# Shaping a minibinder against the F1845 fimbrial protein

The F1845 fimbrial protein is an adhesin that helps *Escherichia coli* attach to host cells. The site considered here spans several of its beta strands and the neighboring loops.

Target sequence: TFQASGTTGITTLTVTEECRVQVGNVTATLARSKLKDDTAIGVIGVTALGCNGLQAALQADPDNYDATNLYMTSRNHDKLNVKLKATDGSSWTYGNGVFYKTEGGNWGGHVGISVDGNQTDKPTGEYTLNLTGGYWTN

Starting binder, 71 residues long: SEYKFELEYNSKDGVLTYSFSMIAKSLNEAKLLYELQLKGASKSKLKEQEDFKEYIKKLKEAFEKFIEENK

Predicted starting complex, target first:
Amino acid sequence: TFQASGTTGITTLTVTEECRVQVGNVTATLARSKLKDDTAIGVIGVTALGCNGLQAALQADPDNYDATNLYMTSRNHDKLNVKLKATDGSSWTYGNGVFYKTEGGNWGGHVGISVDGNQTDKPTGEYTLNLTGGYWTN
Amino acid sequence: SEYKFELEYNSKDGVLTYSFSMIAKSLNEAKLLYELQLKGASKSKLKEQEDFKEYIKKLKEAFEKFIEENK
């Protein structure tokens, strides 16, 4: 028969989902005369879940950035410079097409898209910016 | 086996658009994502703006309907 003569050990496994960062879509219409610095284009909902210790990030499509600028792009390859800002005042960093939260962890809120600099001379047309959710590692 | 929720709100003058979108594997996960979004909204510098408040009101109404319809 079993004779207990020792101690009990406990093994714990916490199973979670992988870090997922989800970003909403926005559609806006603005007169060309309103394409001035800081003019709001849209307010996008963003959530980061399962991201313990990981920095939520939004990656722009290659057609939406260069070494210095983030921009919306038209079918004719016109570029409208834009900037991103978390509306809750949390610290985010932008560089080389990636907008990422400085502090890791789960997060929910909104990211504002606004015009970066006066651009009232841009051709009319449909401009797009594609953002993909992910996380940042150094 | 996935649940999709989307809301896009345009201000009355049509100038500014607000959006929220999620894909969840369960209604419980959807509620967690929604609660995170509301927590962020309560901290937003936009929280006192009338258009933003209306957007959040519409978001709450739409999400409650979404949960009820998927029970």

Every structure and binding effect described here was computed, and none was measured. Each variant was built on, and compared with, the parent sequence, meaning the best design up to that point.

## The first helix and the loop beyond it

The first variant was Met22Gln + Leu33Ser + Leu36Val + Tyr55Ser. In the binder's first helix, Leu33 lay against the target's Thr47 and Leu49, and Leu36 against Leu49. Binder Met22 grazed target Gln22, while Tyr55, in the second helix, leaned on and hydrogen bonded to target His110. The effect was to reduce predicted binding sharply. No reliable bound arrangement emerged. Shrinking several contact side chains at once probably removed too much nonpolar surface, though no single substitution can be blamed.

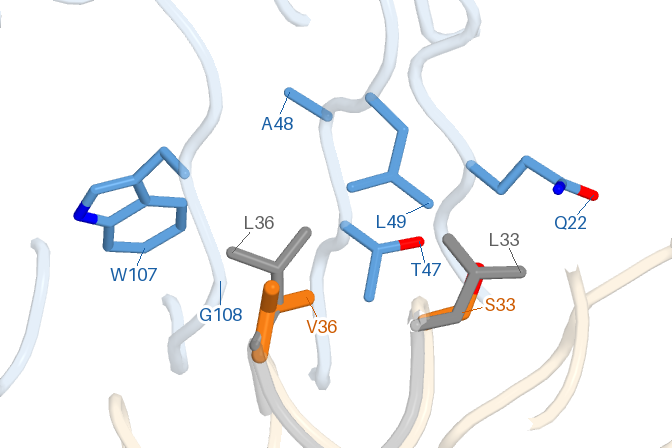
Leu36Val and Leu33Ser near target Thr47, Leu49 and Trp107, with old side chains in gray, new ones in orange and target residues in blue. In every panel, a dashed line is a polar contact in that particular model; the text counts only contacts that most of the models share.

Next, the binder was changed by Gly14Met + Met22Phe + Leu36Met + Tyr55Asn, revisiting three of those positions and adding a loop glycine that skimmed target Thr29. Modelled binding was impaired. Met36 shifted from target Leu49 to Trp107 and Gly108, Phe22 stayed marginal, and neither Met14 nor Asn55 held a steady contact. Losing the tyrosine ring against His110 is one plausible cause.

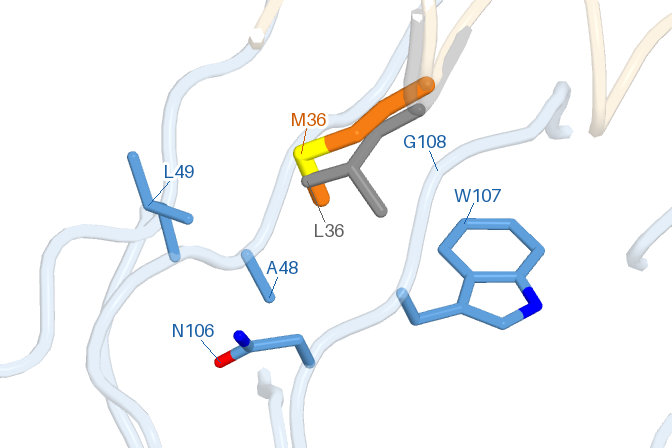
Leu36Met beside target Leu49, Trp107 and Gly108.

Ser44Tyr replaced a binder loop serine that hydrogen bonded to target Thr87. It seemed to hurt predicted binding badly. The tyrosine spread over target Thr87, Asp88 and Gly89 but lacked the hydrogen bond, suggesting that a small, well-placed hydroxyl was worth more here than added surface.

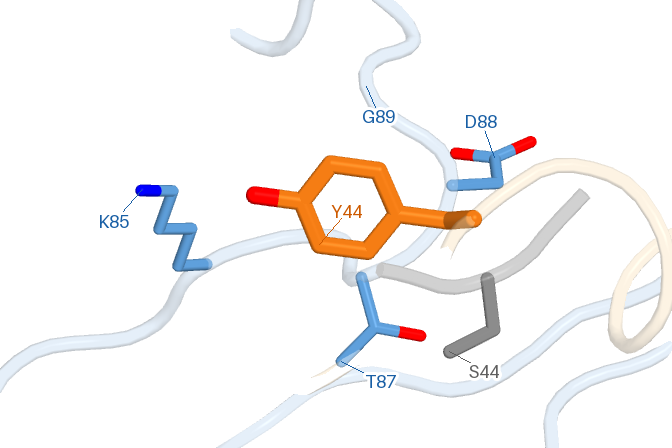
Ser44Tyr beside target Thr87, Asp88 and Gly89.

## The strand pairing

Thr17Ser altered the binder's second strand, where threonine rested on target Val26 and Thr27 and hydrogen bonded to the backbones of Thr27 and Val43. In the calculations, this variant performed slightly better than the parent sequence, and it was carried forward. Serine kept those hydrogen bonds and the Val26 contact, and binder Glu8 also settled against Val26. Threonine's extra methyl group was apparently dispensable.

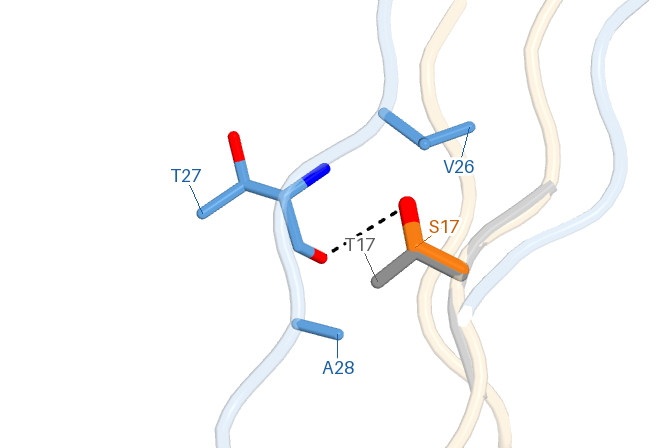
Thr17Ser beside target Val26, Thr27 and Ala28.

Asn10Ile changed a residue in the binder's first strand that only brushed target Thr27. Carrying it, the binder formed a predicted interaction that roughly matched that of the parent sequence, which stayed in place. Isoleucine was just as peripheral. Backbone hydrogen bonds appeared from binder Val15 to target Thr29 and from binder Ser17 to target Thr27, but brought no clear gain.

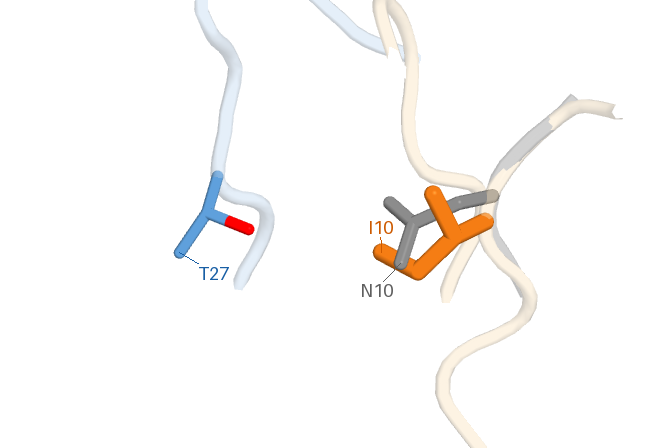
Asn10Ile beside target Thr27.

## Loop and helix contacts flanking the strand

Lys45Ser removed a binder lysine that shared a backbone hydrogen bond with target Thr87 and sat near the like charge of target Lys85. Computed binding dropped slightly. Serine kept the backbone bond and added another hydrogen bond to Thr87, so the local contacts do not explain the result. Elsewhere, the salt bridge from binder Lys25 to target Glu17 was lost.

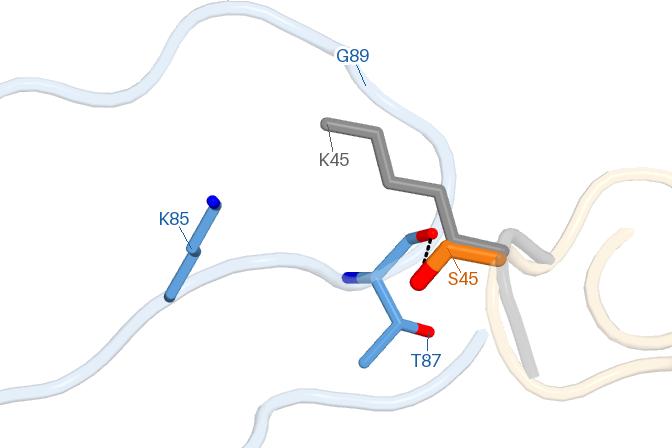
Lys45Ser beside target Lys85, Thr87 and Gly89.

Glu8Thr + Ile23Tyr + Leu36Asn + Gln37Ser spanned much of the interface. On the target, Glu8 had contacted Val26 and Thr27, Ile23 had made backbone hydrogen bonds to Arg20 and Gln22, Leu36 had covered Leu49, and Gln37 had hydrogen bonded to Gly109 and His110. Together, the substitutions reduced predicted binding greatly. Thr8 and Ser37 scarcely reached the target, and Tyr23 lost Arg20. Asn36 found hydrogen bonds to the backbones of target Ala48 and Trp107, but these apparently could not offset the lost contacts.

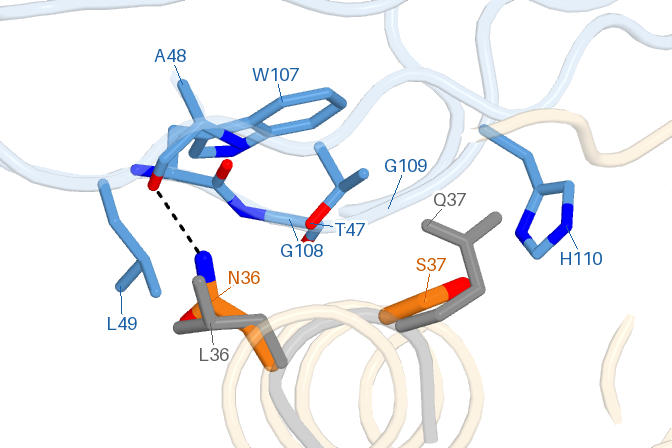
Leu36Asn and Gln37Ser near target Ala48, Leu49, Trp107, Gly109 and His110.

Val15Ser + Gly40Ser replaced a binder valine resting on target Leu30 and a helix glycine at the fringe of target Asp88, Gly108 and Gly109. The pair seemed to hurt modelled binding. Ser40 hydrogen bonded to Asp88 and Gly108, but Ser15 made only glancing contacts, and binder Leu36 and Gln37 lost their packing against Leu49 and His110, respectively. Polar bonds, which compete with water, may have been a poor trade for that packing.

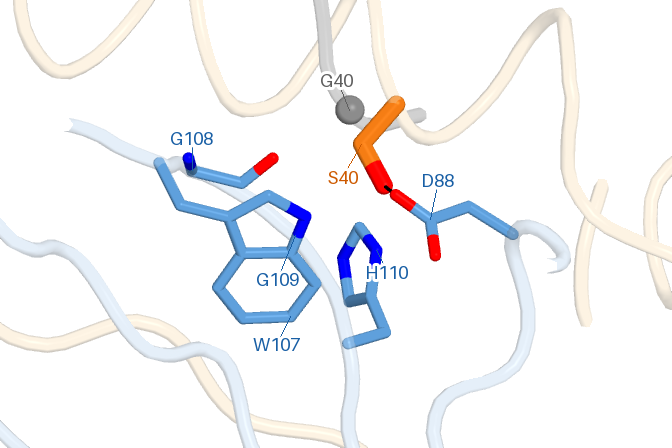
Gly40Ser beside target Asp88, Gly108 and Gly109.

## The loop leading into the second strand

In Asn10Ile + Leu16Tyr + Met22Leu + Leu33Ile, the outgoing Leu16 had lain along target Ala40 through Val43, and Leu33 against target Thr47 and Leu49. The other two positions were peripheral. This variant was predicted to perform better than the parent sequence, and all four substitutions were carried forward.

Tyr16 covered target Ala40, Ile41 and Gly42 and reached across to Ala28, while the other new side chains touched what their predecessors had. The backbone bonds to target Thr27 and Thr29 seen with Asn10Ile alone returned. The broad tyrosine ring, well suited to lying over small residues, is a plausible contributor, although this variant did not isolate it.

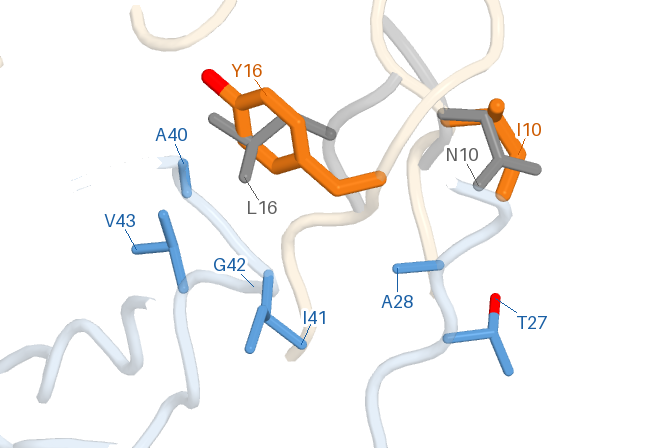
Leu16Tyr and Asn10Ile near target Thr27, Ala28, Ala40, Ile41 and Gly42.

Tyr16Leu + Ser44Asn exchanged that ring for leucine again and replaced the serine bonded to target Thr87. With these substitutions, the binder formed a far weaker predicted interaction than the parent sequence. Leu16 did not reach Ala28, and the backbone pairing with Thr27 and Thr29 disappeared. Asn44 still hydrogen bonded to Thr87, which points toward position 16, but a cost from the larger residue at 44 cannot be excluded.

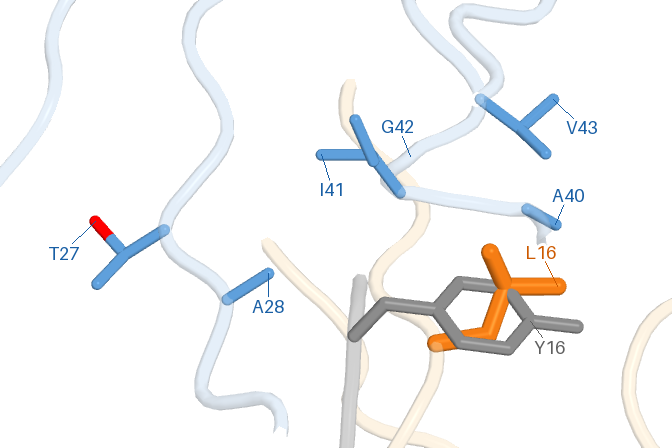
Tyr16Leu beside target Ala28 and Ala40 through Val43.

Val15Tyr + Leu36Ser changed the binder's valine on target Leu30 and its leucine on target Leu49, Asn106 and Trp107. Expected binding stayed about level, and neither substitution was kept. Tyr15 touched both Leu30 and target Lys34, while Ser36 traded its packing for a hydrogen bond to the backbone of target Gly108. A gain may have cancelled a loss, or both changes may have mattered little.

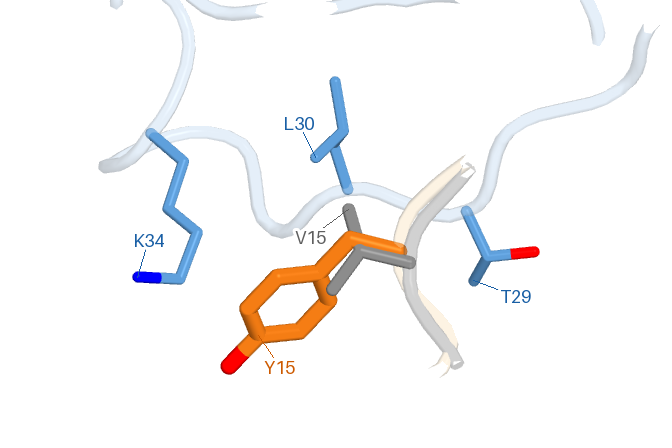
Val15Tyr beside target Thr29, Leu30 and Lys34.

Tyr16Arg changed only the binder ring spanning target Ala28, Ala40, Ile41 and Gly42. Its effect was to cut predicted binding steeply. Arginine retained Ala40 and Gly42 but missed Ala28 and Ile41, and the backbone pairing with Thr27 and Thr29 again vanished. A flexible, charged side chain was probably a poor match for this largely nonpolar patch.

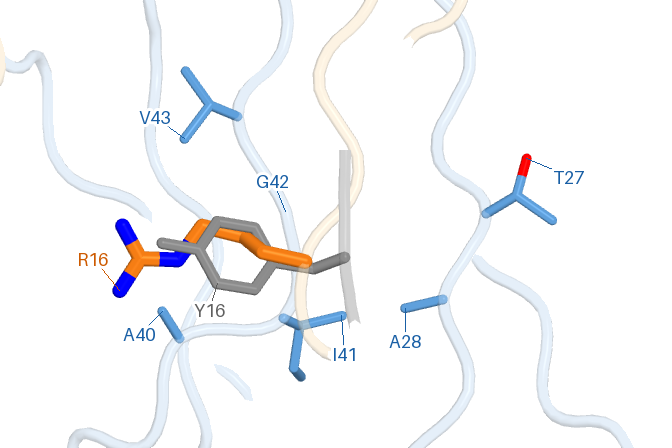
Tyr16Arg beside target Ala28, Ala40, Ile41 and Gly42.

The binder was then changed by Val15Lys + Ser21Ala. Val15 had paired its backbone with target Thr29 and leaned on Leu30, while Ser21 had skimmed target Gln22, Val23 and Gly24. Computed binding was enhanced, and both substitutions joined the parent sequence. Lys15 preserved valine's contacts despite approaching the like charge of target Lys34, and Ala21 remained marginal. The contacts offer no clear reason for the gain.

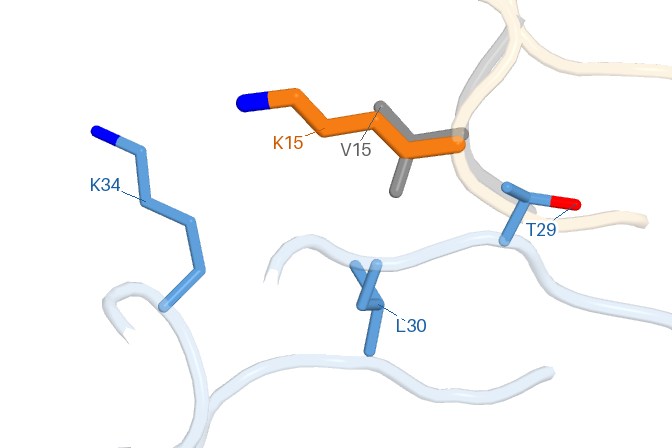
Val15Lys beside target Thr29, Leu30 and Lys34.

Lys12Ser replaced a binder loop residue with no lasting target contact. It seemed not to matter for predicted binding and was not retained. Serine made no steady contact either, as would be expected for a position outside the interface.

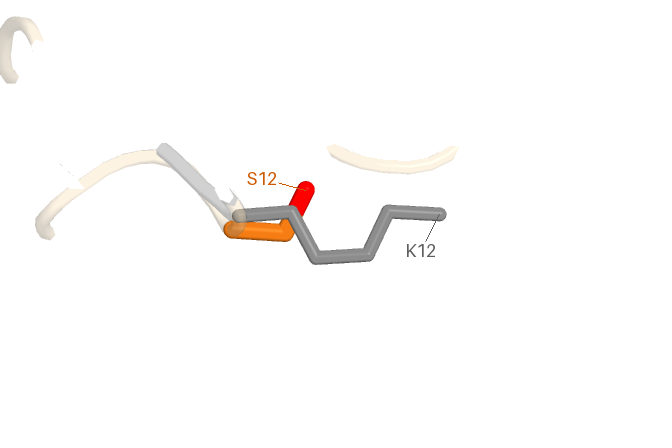
Lys12Ser, with no target residue near enough to be drawn.

Tyr16Gln + Lys25Arg replaced the binder's ring over target Ala28 and Ala40 through Gly42, along with a lysine salt bridged to target Glu17. This variant performed far worse than the parent sequence in the predictions. Gln16 touched only Ile41 and Gly42, and the backbone pairing with Thr27 and Thr29 was lost. Arg25 kept the salt bridge but neared the positive charge of target Arg20. Either change could have contributed, though the pattern echoed the other replacements of Tyr16.

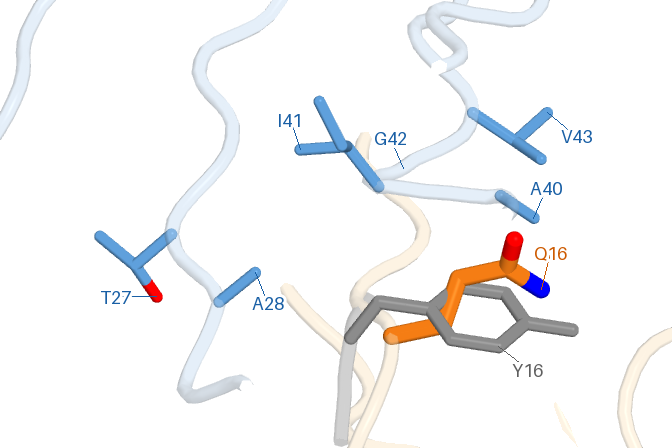
Tyr16Gln beside target Ala28, Ala40, Ile41 and Gly42.

## The interface as a whole

The best design carried Asn10Ile + Val15Lys + Leu16Tyr + Thr17Ser + Ser21Ala + Met22Leu + Leu33Ile. Its interface was modelled with confidence, and its predicted binding was far better than that of the starting binder.

Its sequence: SEYKFELEYISKDGKYSYSFALIAKSLNEAKLIYELQLKGASKSKLKEQEDFKEYIKKLKEAFEKFIEENK

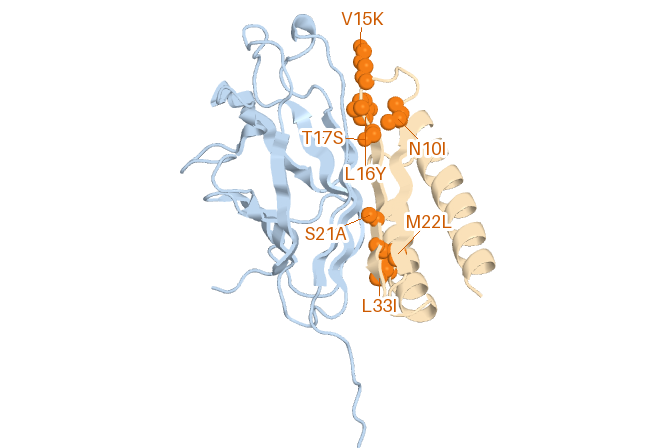
The whole final complex, with the target in pale blue, the binder in pale orange and side chains that differ from the start as orange spheres.

The predictions favored a binder whose residues 15, 17 and 19 paired backbone to backbone with target Thr29, Thr27, Val43 and Gly45. Along that stretch, the clearest preference was tyrosine at 16, bridging target Ala28 and Ala40 through Gly42. Serine had a slight edge over threonine at 17, and position 15 appeared to accept varied side chains that could rest on target Leu30.

Elsewhere, the favored designs kept branched nonpolar residues at 33 and 36 over target Leu49, glutamine at 37 and tyrosine at 55 around target His110, and a small serine at 44 bonded to target Thr87. The helix preferences are less certain, since they came from combined substitutions and serine at 36 was tolerated in one pairing. The predictions argued against giving up the ring at 16, putting a bulky aromatic at 44, or shortening several helix contact residues at once, even when new hydrogen bonds appeared in exchange.